# Fitting a minibinder to a Fusobacterium OmpH protein

How can a small binder cover a long helical surface where oily side chains lie among charged and polar ones? Burying the oily groups is favorable, but covering a polar group without giving it a partner has a cost. This is the problem posed by an OmpH family outer membrane protein from Fusobacterium, approached here with an 88-residue, two-helix minibinder. All structures and outcomes are computed, and none has experimental support.

Target sequence: MKKLLLIASVLLATSAFADKVGVVDSQRAFFQFSETKKAQQSLESQAKKVENEARQKEVALQKEYVALQAKGDKLTDAEKKAFEKKSQDFQSFLNSSQDKLNKDQMAKLKRIEDVYVKAVKKVAAEGKYDYIFEAEALKVGGEDITDRVIKEMEALK

Starting binder: MSFSLRFNDDDDDDDDFLAALLAYIRFLFEMWVFMFEQLQRAMREMSKSGRGLTPDEIRELYRRISEQQKSVQKEAQEAFKAMIRSLQ

Co-folded model of the target and the binder:
Amino acid sequence: MKKLLLIASVLLATSAFADKVGVVDSQRAFFQFSETKKAQQSLESQAKKVENEARQKEVALQKEYVALQAKGDKLTDAEKKAFEKKSQDFQSFLNSSQDKLNKDQMAKLKRIEDVYVKAVKKVAAEGKYDYIFEAEALKVGGEDITDRVIKEMEALK
Amino acid sequence: MSFSLRFNDDDDDDDDFLAALLAYIRFLFEMWVFMFEQLQRAMREMSKSGRGLTPDEIRELYRRISEQQKSVQKEAQEAFKAMIRSLQ
Repeated sequence: MKKLLLIASVLLATSAFADKVGVVDSQRAFFQFSETKKAQQSLESQAKKVENEARQKEVALQKEYVALQAKGDKLTDAEKKAFEKKSQDFQSFLNSSQDKLNKDQMAKLKRIEDVYVKAVKKVAAEGKYDYIFEAEALKVGGEDITDRVIKEMEALK
Repeated sequence: MSFSLRFNDDDDDDDDFLAALLAYIRFLFEMWVFMFEQLQRAMREMSKSGRGLTPDEIRELYRRISEQQKSVQKEAQEAFKAMIRSLQ
């Protein structure tokens, strides 16, 4: 009886010290999160707006070019310089629009990553996991928590 | 859009300058559209694998496209400047 209770206590103690390991497929979690699709759609919409505005500016430049060309020898240096300035402004518009689109996309990715990290931490705490690994990092083992992480991401959005 | 500019007689350097500048601007706009479309196509194609892209992969794609766009723009600007010098 005493030896059996000691063996049982050792077995319970070793079980109580076993690490609880989770694995998460972060790529699937990111891909299936609803805000990821919304971020892509927002980028496409914003880029289309920039493209439409740029087309209007380009048409205006072409109309002005035709008007200036019609002047022939009467074209002034001031008119030529003003057209050059408008052309430089168009180039600046394209460059600044690209920078804004990139920054806005990077900010959306950062927000989604922050939601992901918070979701993983919350799932890990609730399930009392000692470690969470990227699923690719483990060939075998660990409890897959990916669907729970996605559910928590959708709640936290 | 292809270049549709028509150069007039060689006796009008101002007309050649304006035409070259408009062609340069159109090229910049067409490149902006093309590069954004290539970015979108790359993201959709990689998503067809069923796993999608990681945030780091998307950042790297944006970085590569941005660097490529800046390089092309710099090369186009230098070609435009060389063309303008040849008119003088």

Each mutant is compared with the parent sequence, the best design up to that point. Replacements are always in the binder.

## L21I/S47E

Problem: What follows from isoleucine at 21 and glutamate at 47, far apart on helix 1?

Solution: Predicted binding is improved, and both replacements are carried forward. I21 keeps leucine's packing on target F83 and E84 but loses S87. E47 rests against target F31, which serine hardly reaches, plausibly because glutamate is longer. Neither replacement can be credited separately.

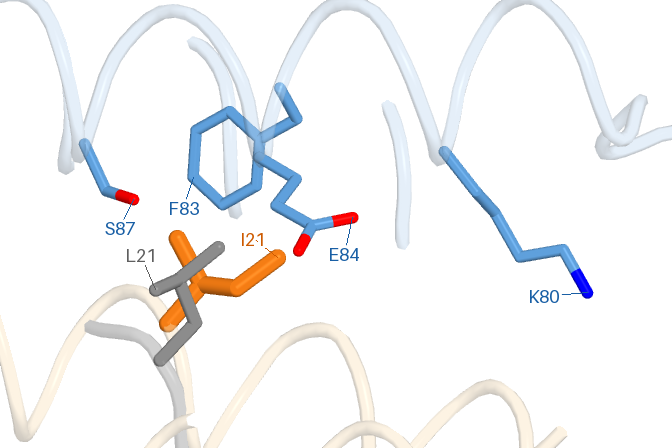
L21I near target K80, F83, E84 and S87, with the old side chain gray, the new one orange and target residues blue. These views use one predicted model apiece and draw its polar contacts as dashes; only those that persist from model to model count as bonds in the text.

## L28H/W32Q

Problem: What if neighboring helix 1 positions turn polar?

Solution: The mutant ranks far worse, and its placement on the target becomes uncertain. In the parent, L28 lies against target F90 and Q91, while W32 covers A47, V50, E51, L94 and L101. Polar side chains probably suit this largely oily patch poorly.

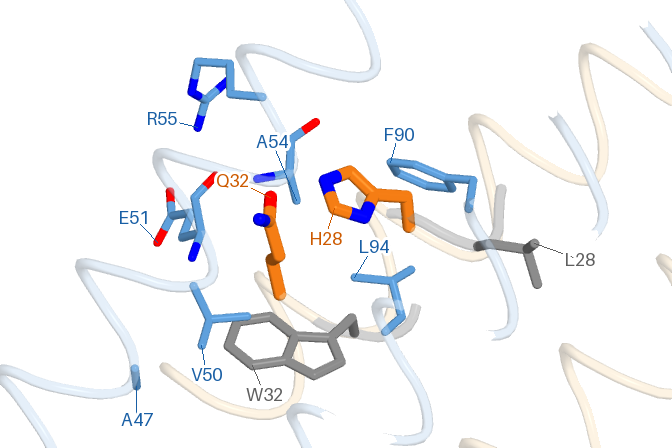
L28H/W32Q laid onto the parent's pose, near target V50, F90 and L94.

## P55I

Problem: How does isoleucine compare with proline at the start of helix 2?

Solution: Predicted binding is unchanged. I55 retains contact with target F30 and E113 and adds Y116, but binder I58 loses target L109, possibly offsetting the gain. Proline stays.

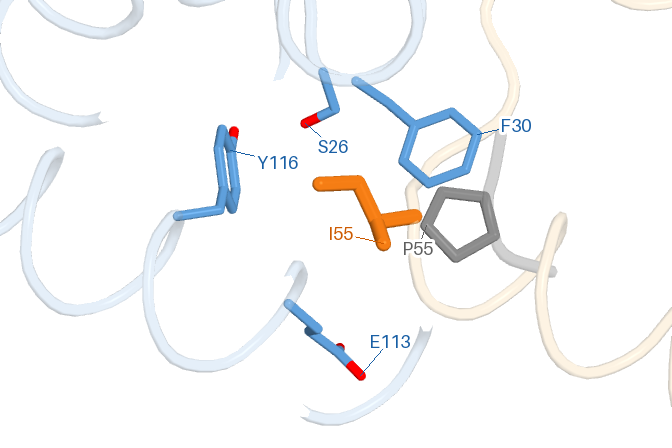
P55I near target F30, E113 and Y116.

## S66I

Problem: What does a larger, nonpolar side chain do within helix 2?

Solution: S66I is expected to help, and it joins the parent sequence. Serine only grazes target N102, whereas isoleucine packs against both N102 and M106. It likely fills spare room and buries methionine's oily surface.

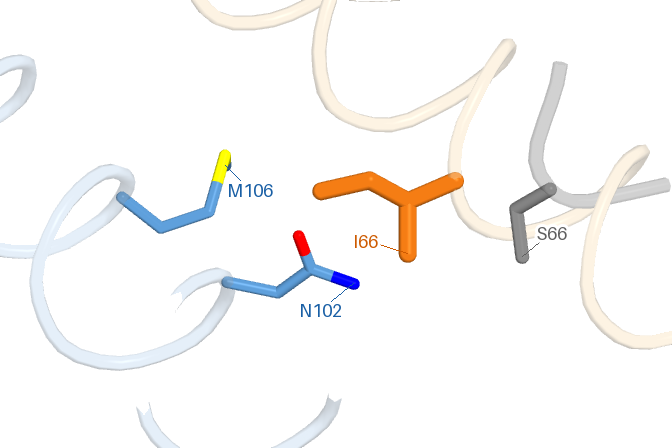
S66I near target N102 and M106.

## R51E

Problem: Does reversing a charge in the connecting loop matter?

Solution: The mutant ranks about the same and is set aside. Both side chains merely brush target Q27 and E136, so charge here seems to count for little.

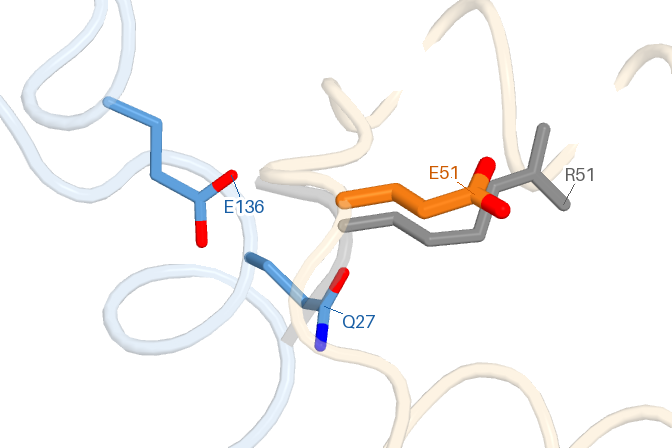
R51E near target Q27 and E136.

## L28N/R51K

Problem: What about asparagine in helix 1 with lysine in the loop?

Solution: This pair is predicted to impair binding. N28 hydrogen-bonds to target Q91 but gives up leucine's packing on F90, while K51 stays peripheral. Since position 51 tolerates even charge reversal, losing leucine is the likelier cause.

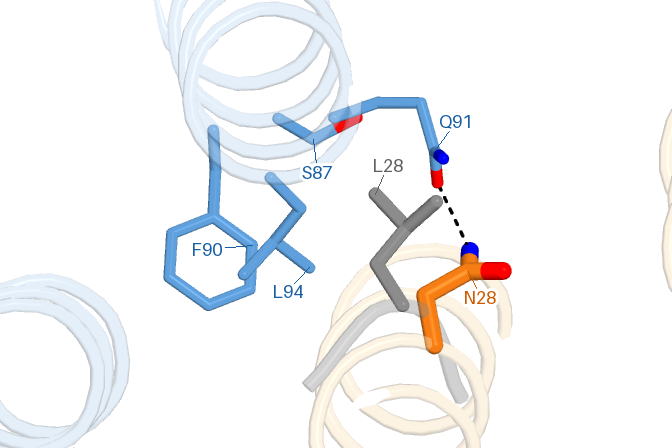
L28N near target F90, Q91 and L94.

## I66Q/K81L

Problem: What happens when one helix 2 position turns polar and another oily?

Solution: Predicted binding is reduced. Q66 hydrogen-bonds to target N102 but loses the packing on N102 and M106. L81 forfeits lysine's hydrogen bond to target Q91. That bond also disappears in the neutral R51E mutant, which points to position 66 without proving it.

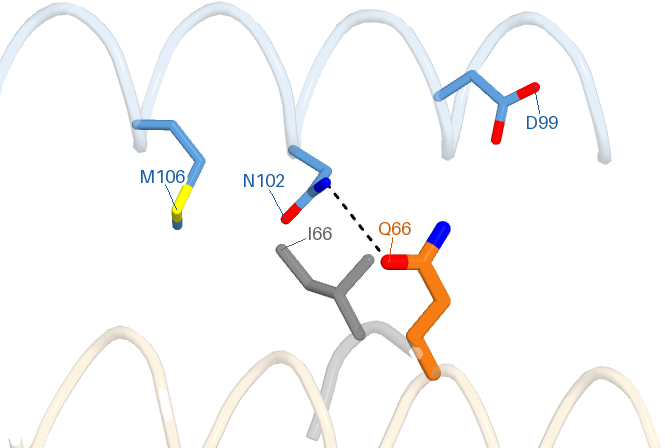
I66Q near target D99, N102 and M106.

## D15E

Problem: What does a longer acid do early in helix 1?

Solution: The ranking holds steady, and aspartate stays. E15 settles against target Q69, which D15 scarcely meets. Elsewhere, binder R51 pairs with target E136 while the loop loses backbone hydrogen bonds to target Q27, so the changes may cancel.

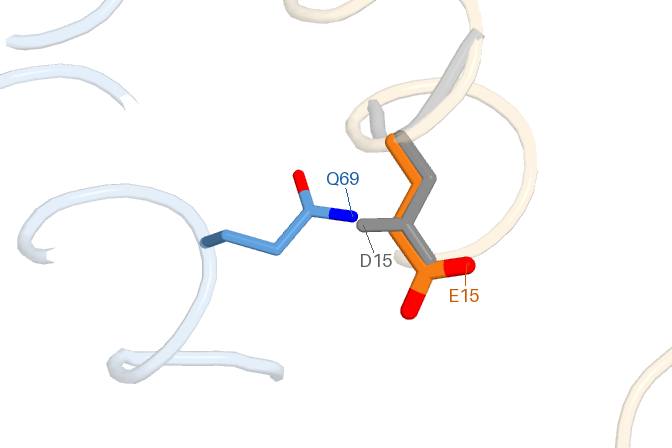
D15E near target Q69.

## W32F/V33I

Problem: How do a smaller ring and a larger neighbor fare in helix 1?

Solution: Predicted binding stays level, so the parent stands. F32 keeps target V50, L94 and L101 and adds Q98, but loses A47, E51 and tryptophan's hydrogen bond to the L94 backbone. I33 meets target E51 as valine does. Oily bulk at 32 appears more important than that bond.

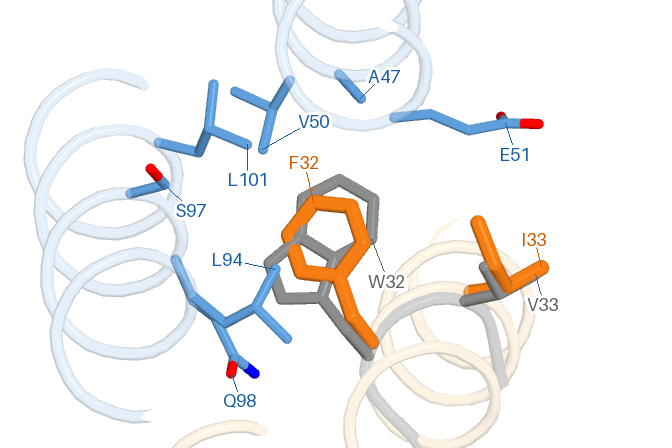
W32F/V33I near target V50, E51, L94 and L101.

## L39K/L53Y

Problem: What comes of lysine in helix 1 and tyrosine in the loop?

Solution: The pair is expected to make no difference and is dropped. Residue 39 only skims target N102 either way. Y53 adds packing on target Q27 and preserves the hydrogen bonds to it, which use the binder's backbone and need no particular side chain.

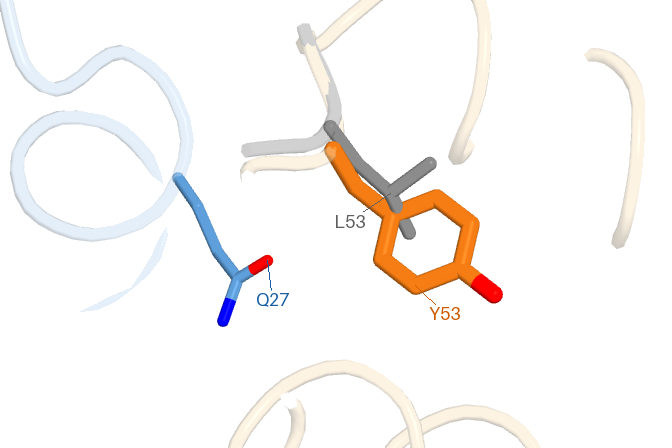
L53Y near target Q27.

## R59M

Problem: What if this helix 2 position loses its charge?

Solution: Predicted binding is unaffected, and arginine remains. Methionine keeps the packing on target M106, L109 and K110 and also touches E113. The salt bridge to E113 goes, but so does the like charge beside K110, perhaps an even trade.

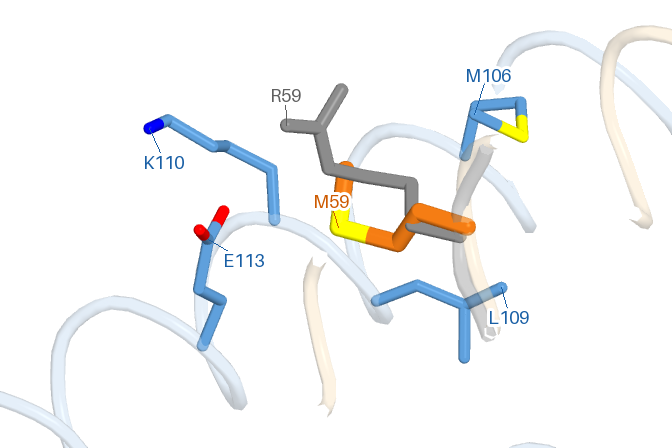
R59M near target M106, L109, K110 and E113.

## D15E/Q88R

Problem: What does glutamate at 15 do alongside a C-terminal arginine?

Solution: The mutant ranks level with the parent, which is retained. E15 again meets target Q69, and R88 forms a salt bridge with target E84 where glutamine has no lasting contact. Both lie near the interface's edge, where water probably competes for them.

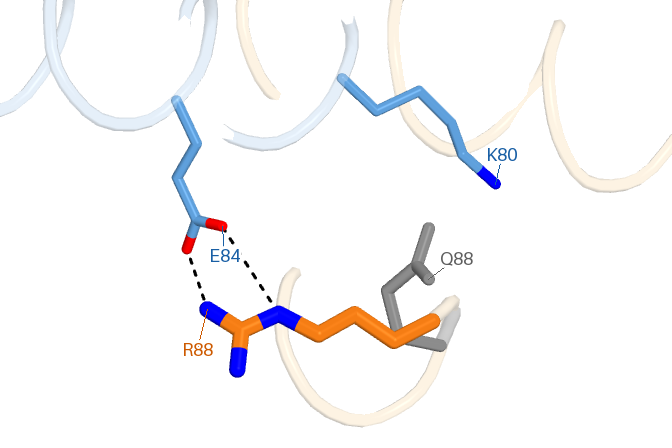
Q88R near target K80 and E84.

## Q88R

Problem: How does the terminal arginine fare alone?

Solution: Again, predicted binding is unchanged, and the replacement is not kept. The bridge to target E84 recurs, but tethering a presumably mobile chain end may cost as much as it gains.

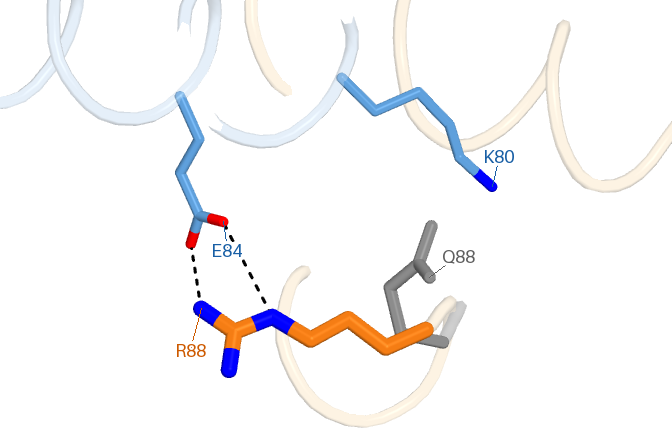
Q88R alone, near target K80 and E84.

## D15E/M46I

Problem: What about glutamate at 15 with a branched residue late in helix 1?

Solution: Together they are expected neither to help nor hurt, so neither is adopted. E15 packs on target Q69 and adds a hydrogen bond involving backbone. I46 reproduces methionine's packing on target F31 and its backbone bond to Q27, suggesting either oily side chain serves.

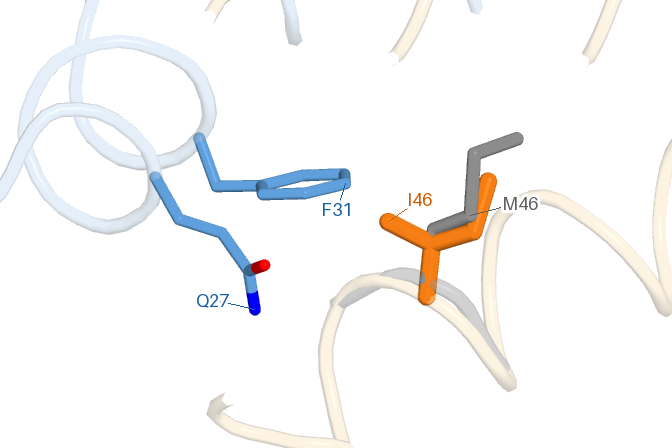
M46I near target Q27 and F31.

## L22F

Problem: What does an aromatic ring do at this helix 1 position?

Solution: The ranking barely moves, and leucine stays. F22 lies against the same target residues, Q62 and Y65, while binder R26 loses its hydrogen bond to Q62. The larger ring finds no new partner.

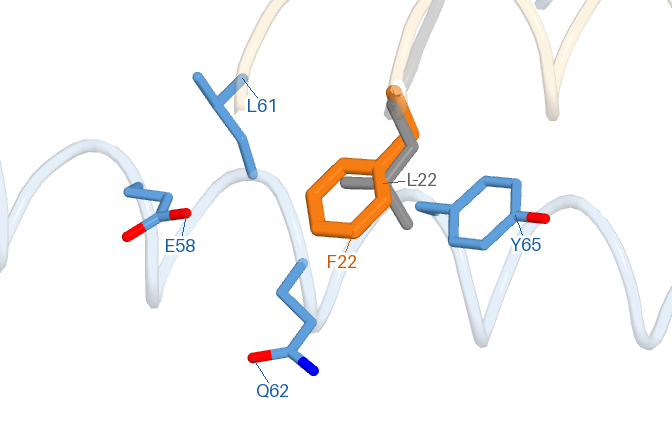
L22F near target L61, Q62 and Y65.

## P55I with I66 present

Problem: How does isoleucine at the start of helix 2 fare in the current parent?

Solution: Predicted binding is again unchanged, and proline is retained. P55 now already reaches target F30, E113 and Y116. Isoleucine adds S26, but binder T54 loses that contact and the loop sheds backbone bonds to target Q27.

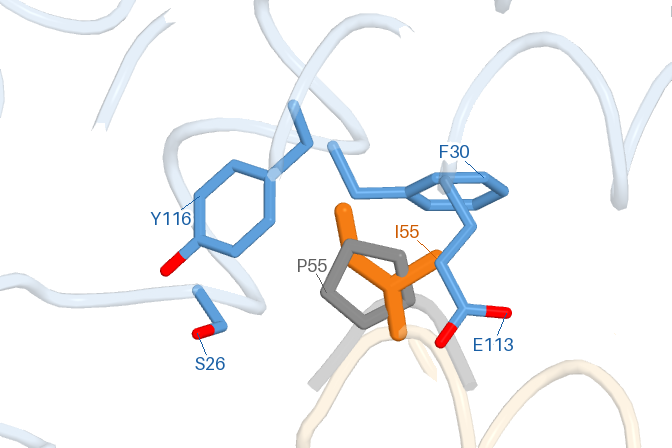
P55I near target S26, F30, E113 and Y116.

## What the target wants

The best design carries L21I/S47E/S66I and ranks far better than the start, with a confidently predicted interface.

Final binder: MSFSLRFNDDDDDDDDFLAAILAYIRFLFEMWVFMFEQLQRAMREMEKSGRGLTPDEIRELYRRIIEQQKSVQKEAQEAFKAMIRSLQ

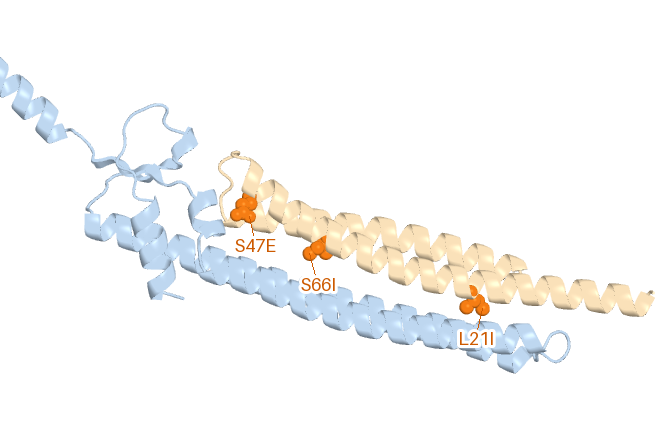
The final complex, with the target pale blue, the binder pale orange and the changed side chains as orange spheres.

The predictions favor a long nonpolar stripe on binder helix 1. L18 and I21 cover target F83, while I25, L28 and F29 gather around target F90. Position 32 suits an aromatic ring against target V50, L94 and L101. Further along, binder M43, M46, E47 and I58 cover target F31, and the loop's backbone holds target Q27. On helix 2, position 66 favors an oily side chain that reaches target M106.

The models argue against polar replacements at 28, 32 and 66, even where they offer a hydrogen bond, although those losses all come from paired changes. Extra bulk at 22, 53 or 55 and altered charges at 51, 59 or 88 bring no predicted gain.